A helical surface crowded with lysine and arginine poses a double problem for a binder: the side chains end in positive charges that are costly to take out of water, yet their long stems are hydrocarbon. The target here, large ribosomal subunit protein uL29 from an Acidobacteriota bacterium, presented such a surface to a 91-residue minibinder. All structures and binding outcomes below were predicted by computation, and none was measured.

Target sequence: MISKATEVRKQSSEELVKRLMEIKESLFRMNFKKSMGDTGVVRQLRTEKKELARLKTILRARQLGIEE

Starting binder: SLEELERIAEEFYEELMSILRKVAPKKVIKLIEAKAKKYGVLDFKVADLILDIALSMIENNKATVREGDRLTILLDSYADALDEIEEILSS

This is the structural model for those sequences.
Amino acid sequence: MISKATEVRKQSSEELVKRLMEIKESLFRMNFKKSMGDTGVVRQLRTEKKELARLKTILRARQLGIEE
Amino acid sequence: SLEELERIAEEFYEELMSILRKVAPKKVIKLIEAKAKKYGVLDFKVADLILDIALSMIENNKATVREGDRLTILLDSYADALDEIEEILSS
Repeated sequence: MISKATEVRKQSSEELVKRLMEIKESLFRMNFKKSMGDTGVVRQLRTEKKELARLKTILRARQLGIEE
Repeated sequence: SLEELERIAEEFYEELMSILRKVAPKKVIKLIEAKAKKYGVLDFKVADLILDIALSMIENNKATVREGDRLTILLDSYADALDEIEEILSS
């Protein structure tokens, strides 16, 4: 998988914040679906939580001036 | 092979726990270990708990940037290995 951390780091911080907000909304909707019994979203929830962790780590590195 | 893939996934679990023991409260580590004892370290119930805890440590700045980077790589690798194991076992 060559598109994960490497591709994320090519994007501007503004693009990453926009993606982070989109993921947060998506997680909220999928958690609502899961609470209503839709177990089909579990794999997608997992994928997006991993993406969220990656985005937050990269954005924090940029805040601290440690580029990644 | 399946045996190799399982060994690799177990190594990812141990590397994740090595980092989490440094940054997460002991009570939280014990919860992961109890779930791993109940379900085995190759079960997504354990992997999902580790993911939630690692994400929390990153979000609350309890992990350094280097630890956060390593956690995200290991979470990906661990989940990918578990997915491959599941596909093999369900074919």

Each variant carried one or two swaps in the binder and was compared with the baseline, the best design up to that point.

The first variant combined F44D and D83W. In the starting binder, F44 on helix 3 lay against target R46, and D83 on helix 4 formed a salt bridge with target R43. Taken together, the swaps were predicted to leave binding far weaker. No reliable complex emerged, and the loss could not be assigned to either swap.

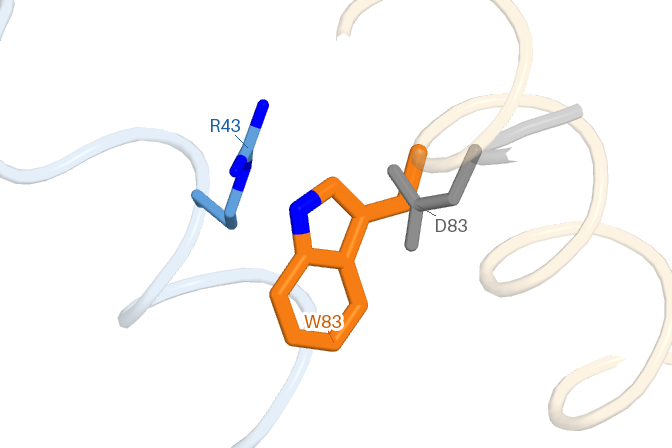
D83W beside target R43, with the old side chain in gray, the new one in orange and target residues in blue. The close-ups each come from a single predicted structure, whose polar contacts are dashed; the discussion ignores those that don't recur across predictions.

I58V and E59Q altered helix 3, where I58 grazed target A53, K56 and T57, and E59 rested on target K56. This binder was a weaker predicted hit than the baseline. V58 packed against target A53, Q59 stayed on K56, and binder L75 gained contact with target K50. Removing a negative charge beside a lysine may have outweighed that packing, though the swaps were not separated.

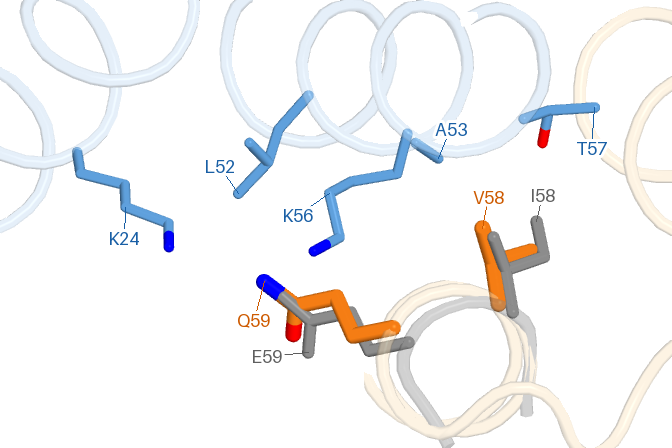
I58V and E59Q near target A53, K56 and T57.

N61W and D69W replaced a loop asparagine hydrogen-bonded to target R60 and a helix 4 aspartate paired with target R9. In the prediction, the pair appeared to compromise binding. W61 lay on target R60 and Q63, while W69 spread over target A5, R9, T57, I58 and E68. Target K50 gained a salt bridge to binder D80 but lost binder L51. The added surface apparently did not repay the lost interactions.

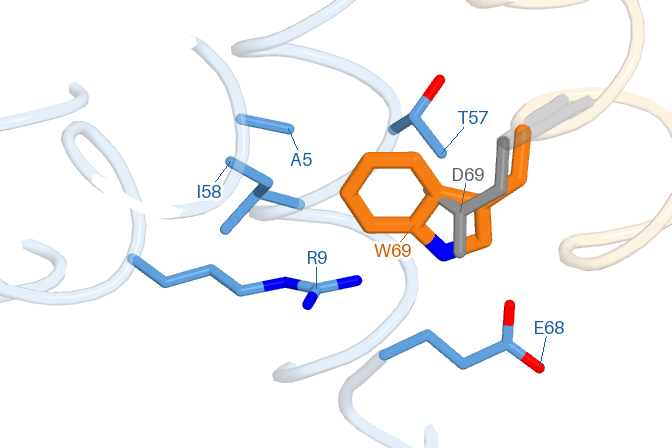
D69W among target A5, R9, T57, I58 and E68.

E59Q, beside target K56, was next paired with D76R, which replaced a helix 4 aspartate bridging target K4, K50 and R54. With both in place, the modelled binder fell far short of the baseline and had no dependable placement. An arginine facing that positive cluster was probably repelled.

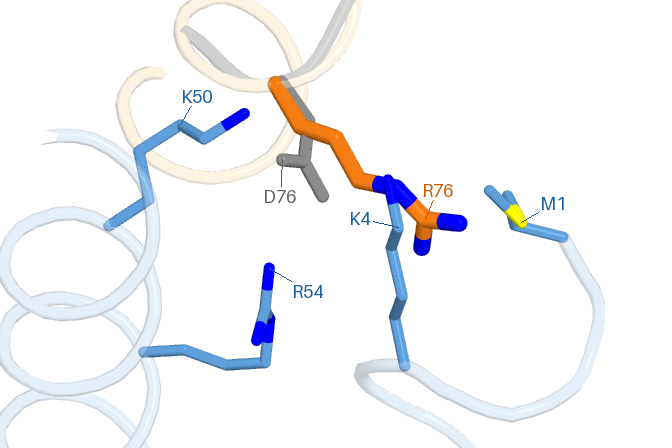
D76R overlaid on the baseline pose, near target K4, K50 and R54.

L51F enlarged a helix 3 leucine that nestled against target R46, K49 and K50. Were it adopted, the target would be expected to be held much more weakly. The binding geometry became uncertain, perhaps because a rigid ring could not fit among the stems of those side chains.

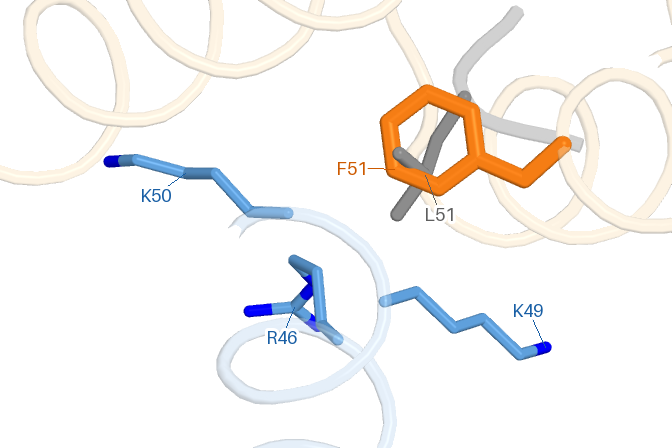
L51F with target R46, K49 and K50.

D76Y put an aromatic residue in place of the acid linking target K4, K50 and R54. In this variant, the computed interaction was greatly weakened, and no convincing complex formed. Tyrosine presumably forfeited the salt bridges while crowding the site.

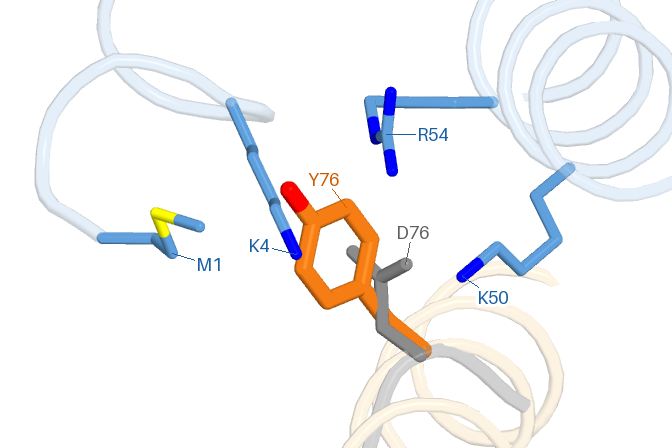
D76Y overlaid on the baseline pose, near target K4, K50 and R54.

G68L added a side chain on helix 4 where glycine had just reached target T57. Taken alone, this variant was predicted to bind less tightly than the baseline. L68 only brushed target T57 and R60, while binder I58 settled against target A53. These contacts did not explain the decline.

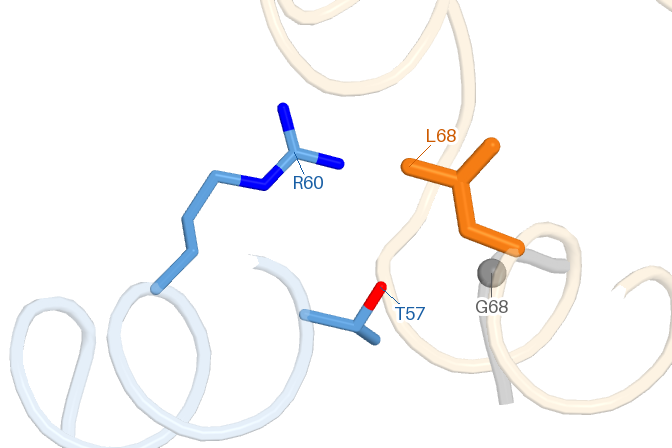
G68L beside target T57 and R60.

L51Y returned to the leucine lying against target R46, K49 and K50. The resulting binder was a far weaker predicted hit and could not be placed with confidence. Its resemblance to L51F suggested that aromatic bulk was the difficulty, with or without a hydroxyl.

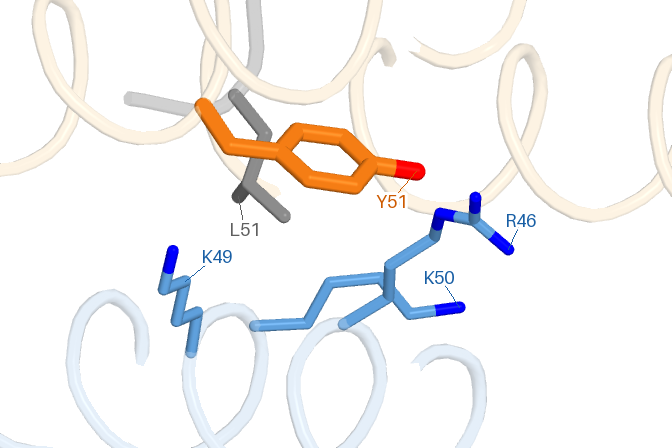
L51Y with target R46, K49 and K50.

I58Q and N61A changed the isoleucine skimming target A53, K56 and T57 and the asparagine bonded to target R60. As modelled, they appeared to compromise binding severely, leaving no well-defined interface. Losing hydrophobic character and a nearby hydrogen bond together may have loosened the end of helix 3.

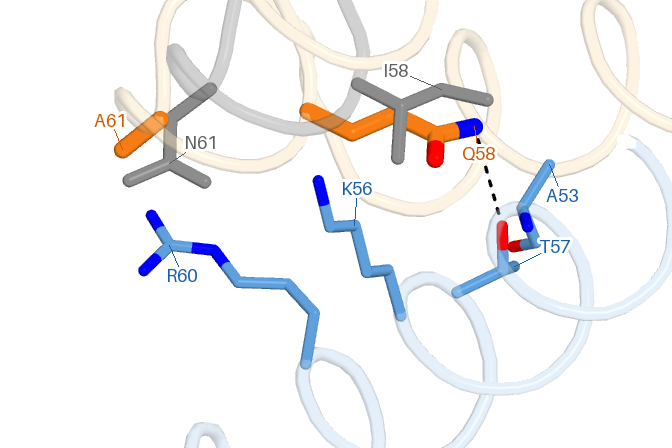
I58Q and N61A near target A53, K56, T57 and R60.

D76S placed a small, neutral residue where aspartate had engaged target K4, K50 and R54. With it in place, the binder was predicted to underperform the baseline. S76 retained only a glancing contact with target K50. The loss was milder than with tyrosine, suggesting that removing the charge was costly and that bulk added to the cost.

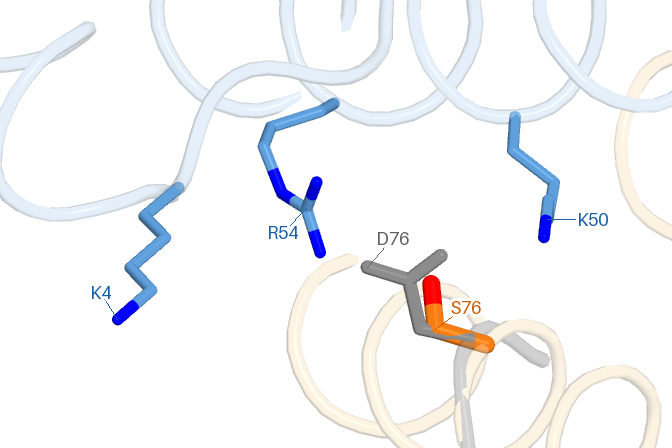
D76S facing target K4, K50 and R54.

F44K and D69E replaced the ring on target R46 and lengthened the acid that paired with target R9 near target E68. Were both adopted, the target would be held about equally tightly, according to the prediction, so the baseline was retained. K44 brought like charge near target R46, E69 lay on target T57 without the R9 bridge, and binder D83 lost target R43. The contacts left this tolerance unexplained.

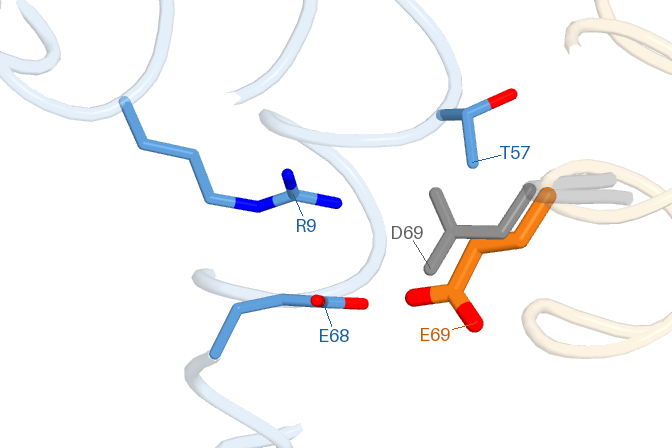
D69E with target R9, T57 and E68.

T72N exchanged a helix 4 threonine that sat against target A53 and R54. In this variant, the predicted interaction was greatly strengthened, and it became the baseline. N72 kept both contacts and added a hydrogen bond to target T57, while binder D48 gained packing against target R46. The longer amide probably reached a polar partner that threonine could not.

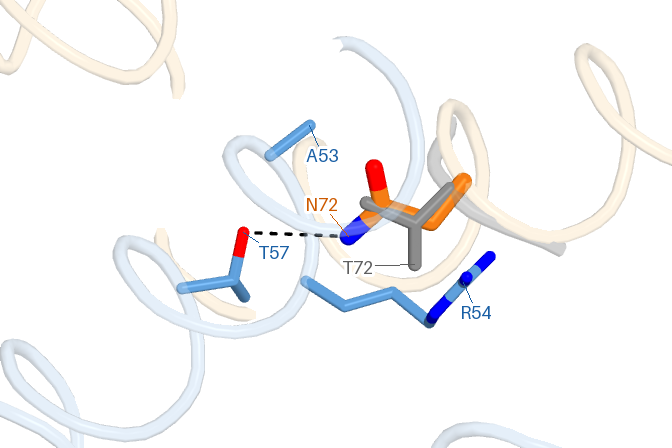
T72N with target A53, R54 and T57.

On that background, D48E extended the helix 3 aspartate that both packed and paired with target R46. Taken alone, the swap was expected to make binding much less tight. E48 kept the salt bridge but not the packing, binder D83 gained a bridge to target R46, and binder D76 lost target K4. One extra methylene may thus have disturbed the wider charge network.

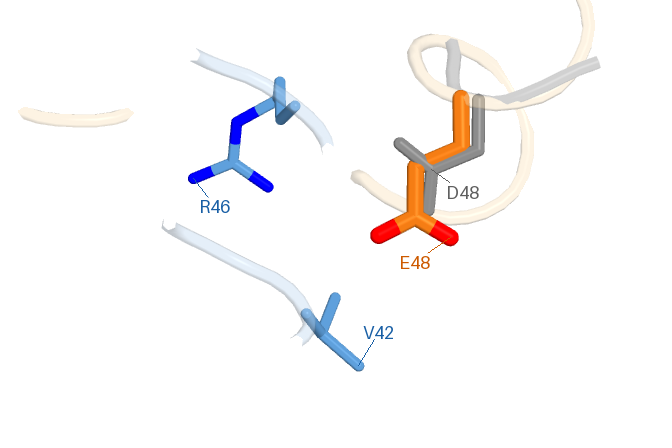
D48E beside target V42 and R46.

F44I and L55F altered helix 3, where F44 touched target R46 and L55 lay across target K49, L52 and A53. This binder was a much weaker computed hit. I44 still met target R46, but F55 lost K49, and binder D48 and I58 also lost packing. New bridges from binder E59 and E86 to target K56 and R43 did not compensate. The larger ring may have wedged the helices apart, although F44I could have contributed.

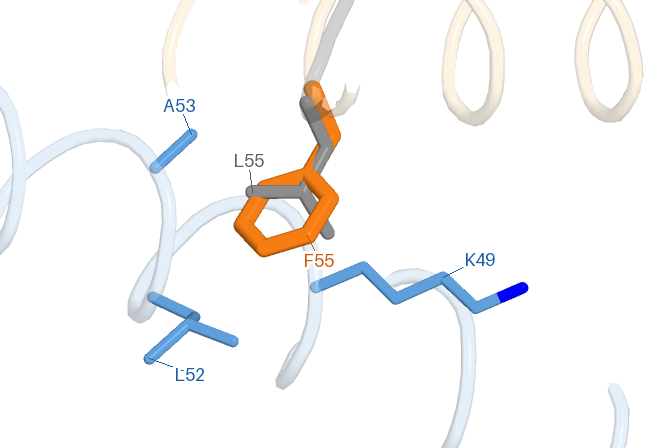
L55F with target K49, L52 and A53.

D52N and V65R neutralized the helix 3 partner of target K49 and replaced a helix 4 valine seated on target R60, A61 and I66. In the modelling, the pair appeared to impair binding greatly, and no trustworthy arrangement resulted. The missing salt bridge, repulsion from target R60, or both could have been responsible.

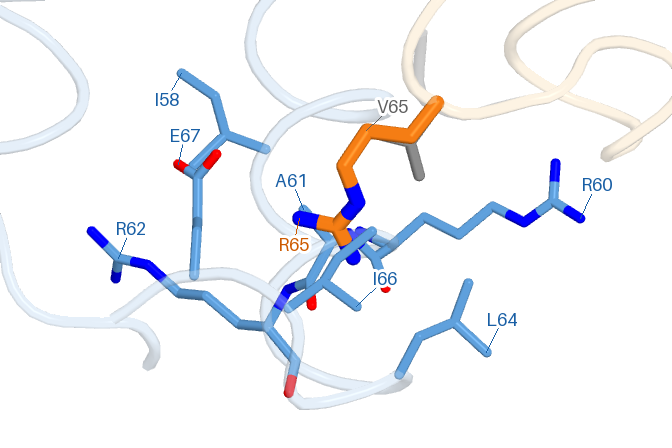
V65R overlaid on the baseline pose, near target R60, A61 and I66.

L51Y was then combined with D69L, affecting the contacts with target R46, K49 and K50 and the bridge to target R9. With these in place, the binder was predicted to trail the baseline by far, with no settled orientation. The tyrosine may have sufficed, given its earlier effect alone.

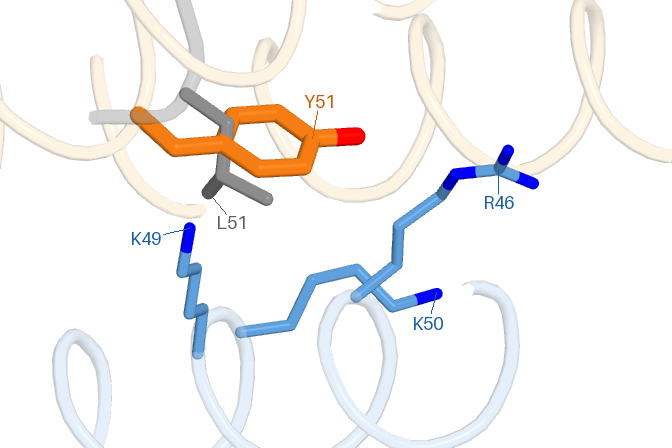
L51Y among target R46, K49 and K50.

V65D introduced an acid where valine had touched target R60, A61 and I66. Were it adopted, the expected hold on the target would be far weaker. No credible complex was obtained. Despite the neighbouring arginine, this patch seemed to need nonpolar packing, and a carboxylate would be costly to bury there.

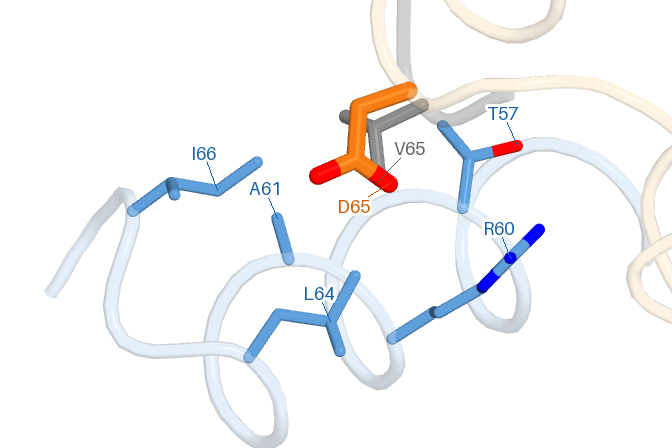
V65D overlaid on the baseline pose, near target R60, A61, L64 and I66.

S77N and A79T both fell on helix 4, where S77 had no lasting target contact and A79 scarcely reached target K50. In this variant, the modelled interaction was strengthened, and both swaps entered the baseline. T79 hydrogen-bonded to target K50 and packed against target R46, which lost its packing with binder D48. Since N77 made no consistent contact, threonine was the likelier cause, though it was never tested alone.

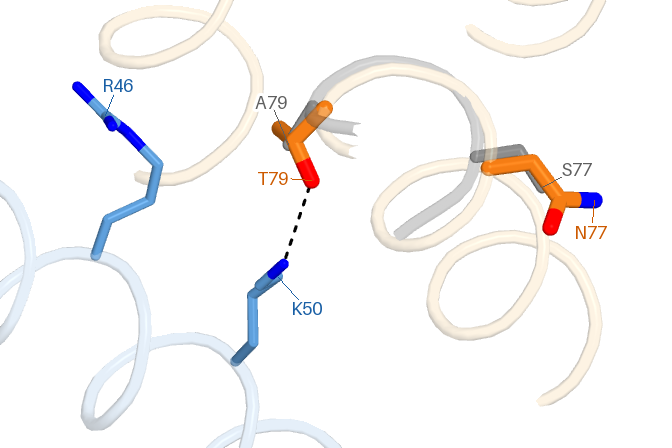
S77N and A79T with target R46 and K50.

N61E placed an acid at the loop position resting on target R60. Taken alone, the variant was predicted to bind about as tightly as the baseline, and it was not kept. E61 lay against the same arginine without forming a salt bridge, which may explain why its charge added little.

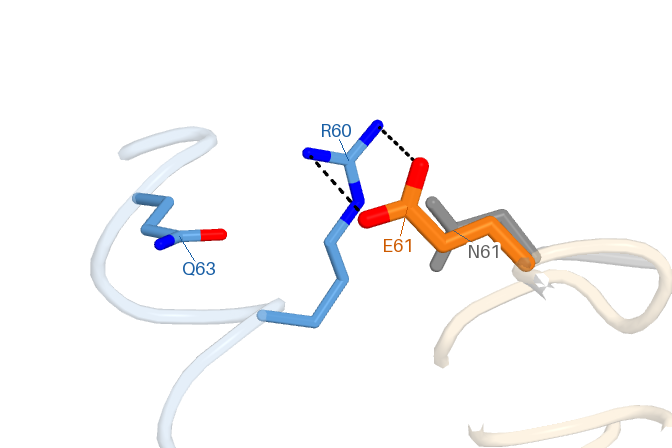
N61E beside target R60 and Q63.

The best design overall carried T72N, S77N and A79T. Its interface was modelled with confidence, and it was predicted to bind far better than the start.

Final binder: SLEELERIAEEFYEELMSILRKVAPKKVIKLIEAKAKKYGVLDFKVADLILDIALSMIENNKATVREGDRLNILLDNYTDALDEIEEILSS

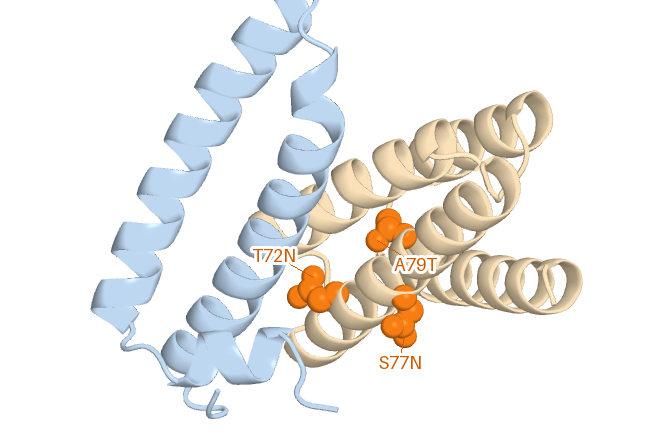
The final complex, with the target in pale blue, the binder in pale orange and the side chains that differ from the start as orange spheres.

For this target, the predictions favored acids on binder helices 3 and 4 surrounding modestly sized aliphatic residues. The clearest need for negative charge was at D76, opposite target K4, K50 and R54, and aspartate was preferred to glutamate at position 48, opposite target R46. Binder D52, D69 and D83 paired with target K49, R9 and R43, although the last two bridges were lost in one variant without evident cost. Binder L51, L55 and V65 supplied nonpolar packing. The predicted gains came with compact polar residues that both packed and hydrogen-bonded: N72, which in the final model reached target T57 and the backbone of A53, and probably T79, which reached target K50.

Binder positions 44, 61 and 69 tolerated some charged replacements. The predictions disfavored aromatic rings at 51 and possibly 55, charge at 65, leucine at 68, and every tested replacement of the aspartate at 76. Even on so positive a surface, they favored an acid only where its length and surroundings suited it.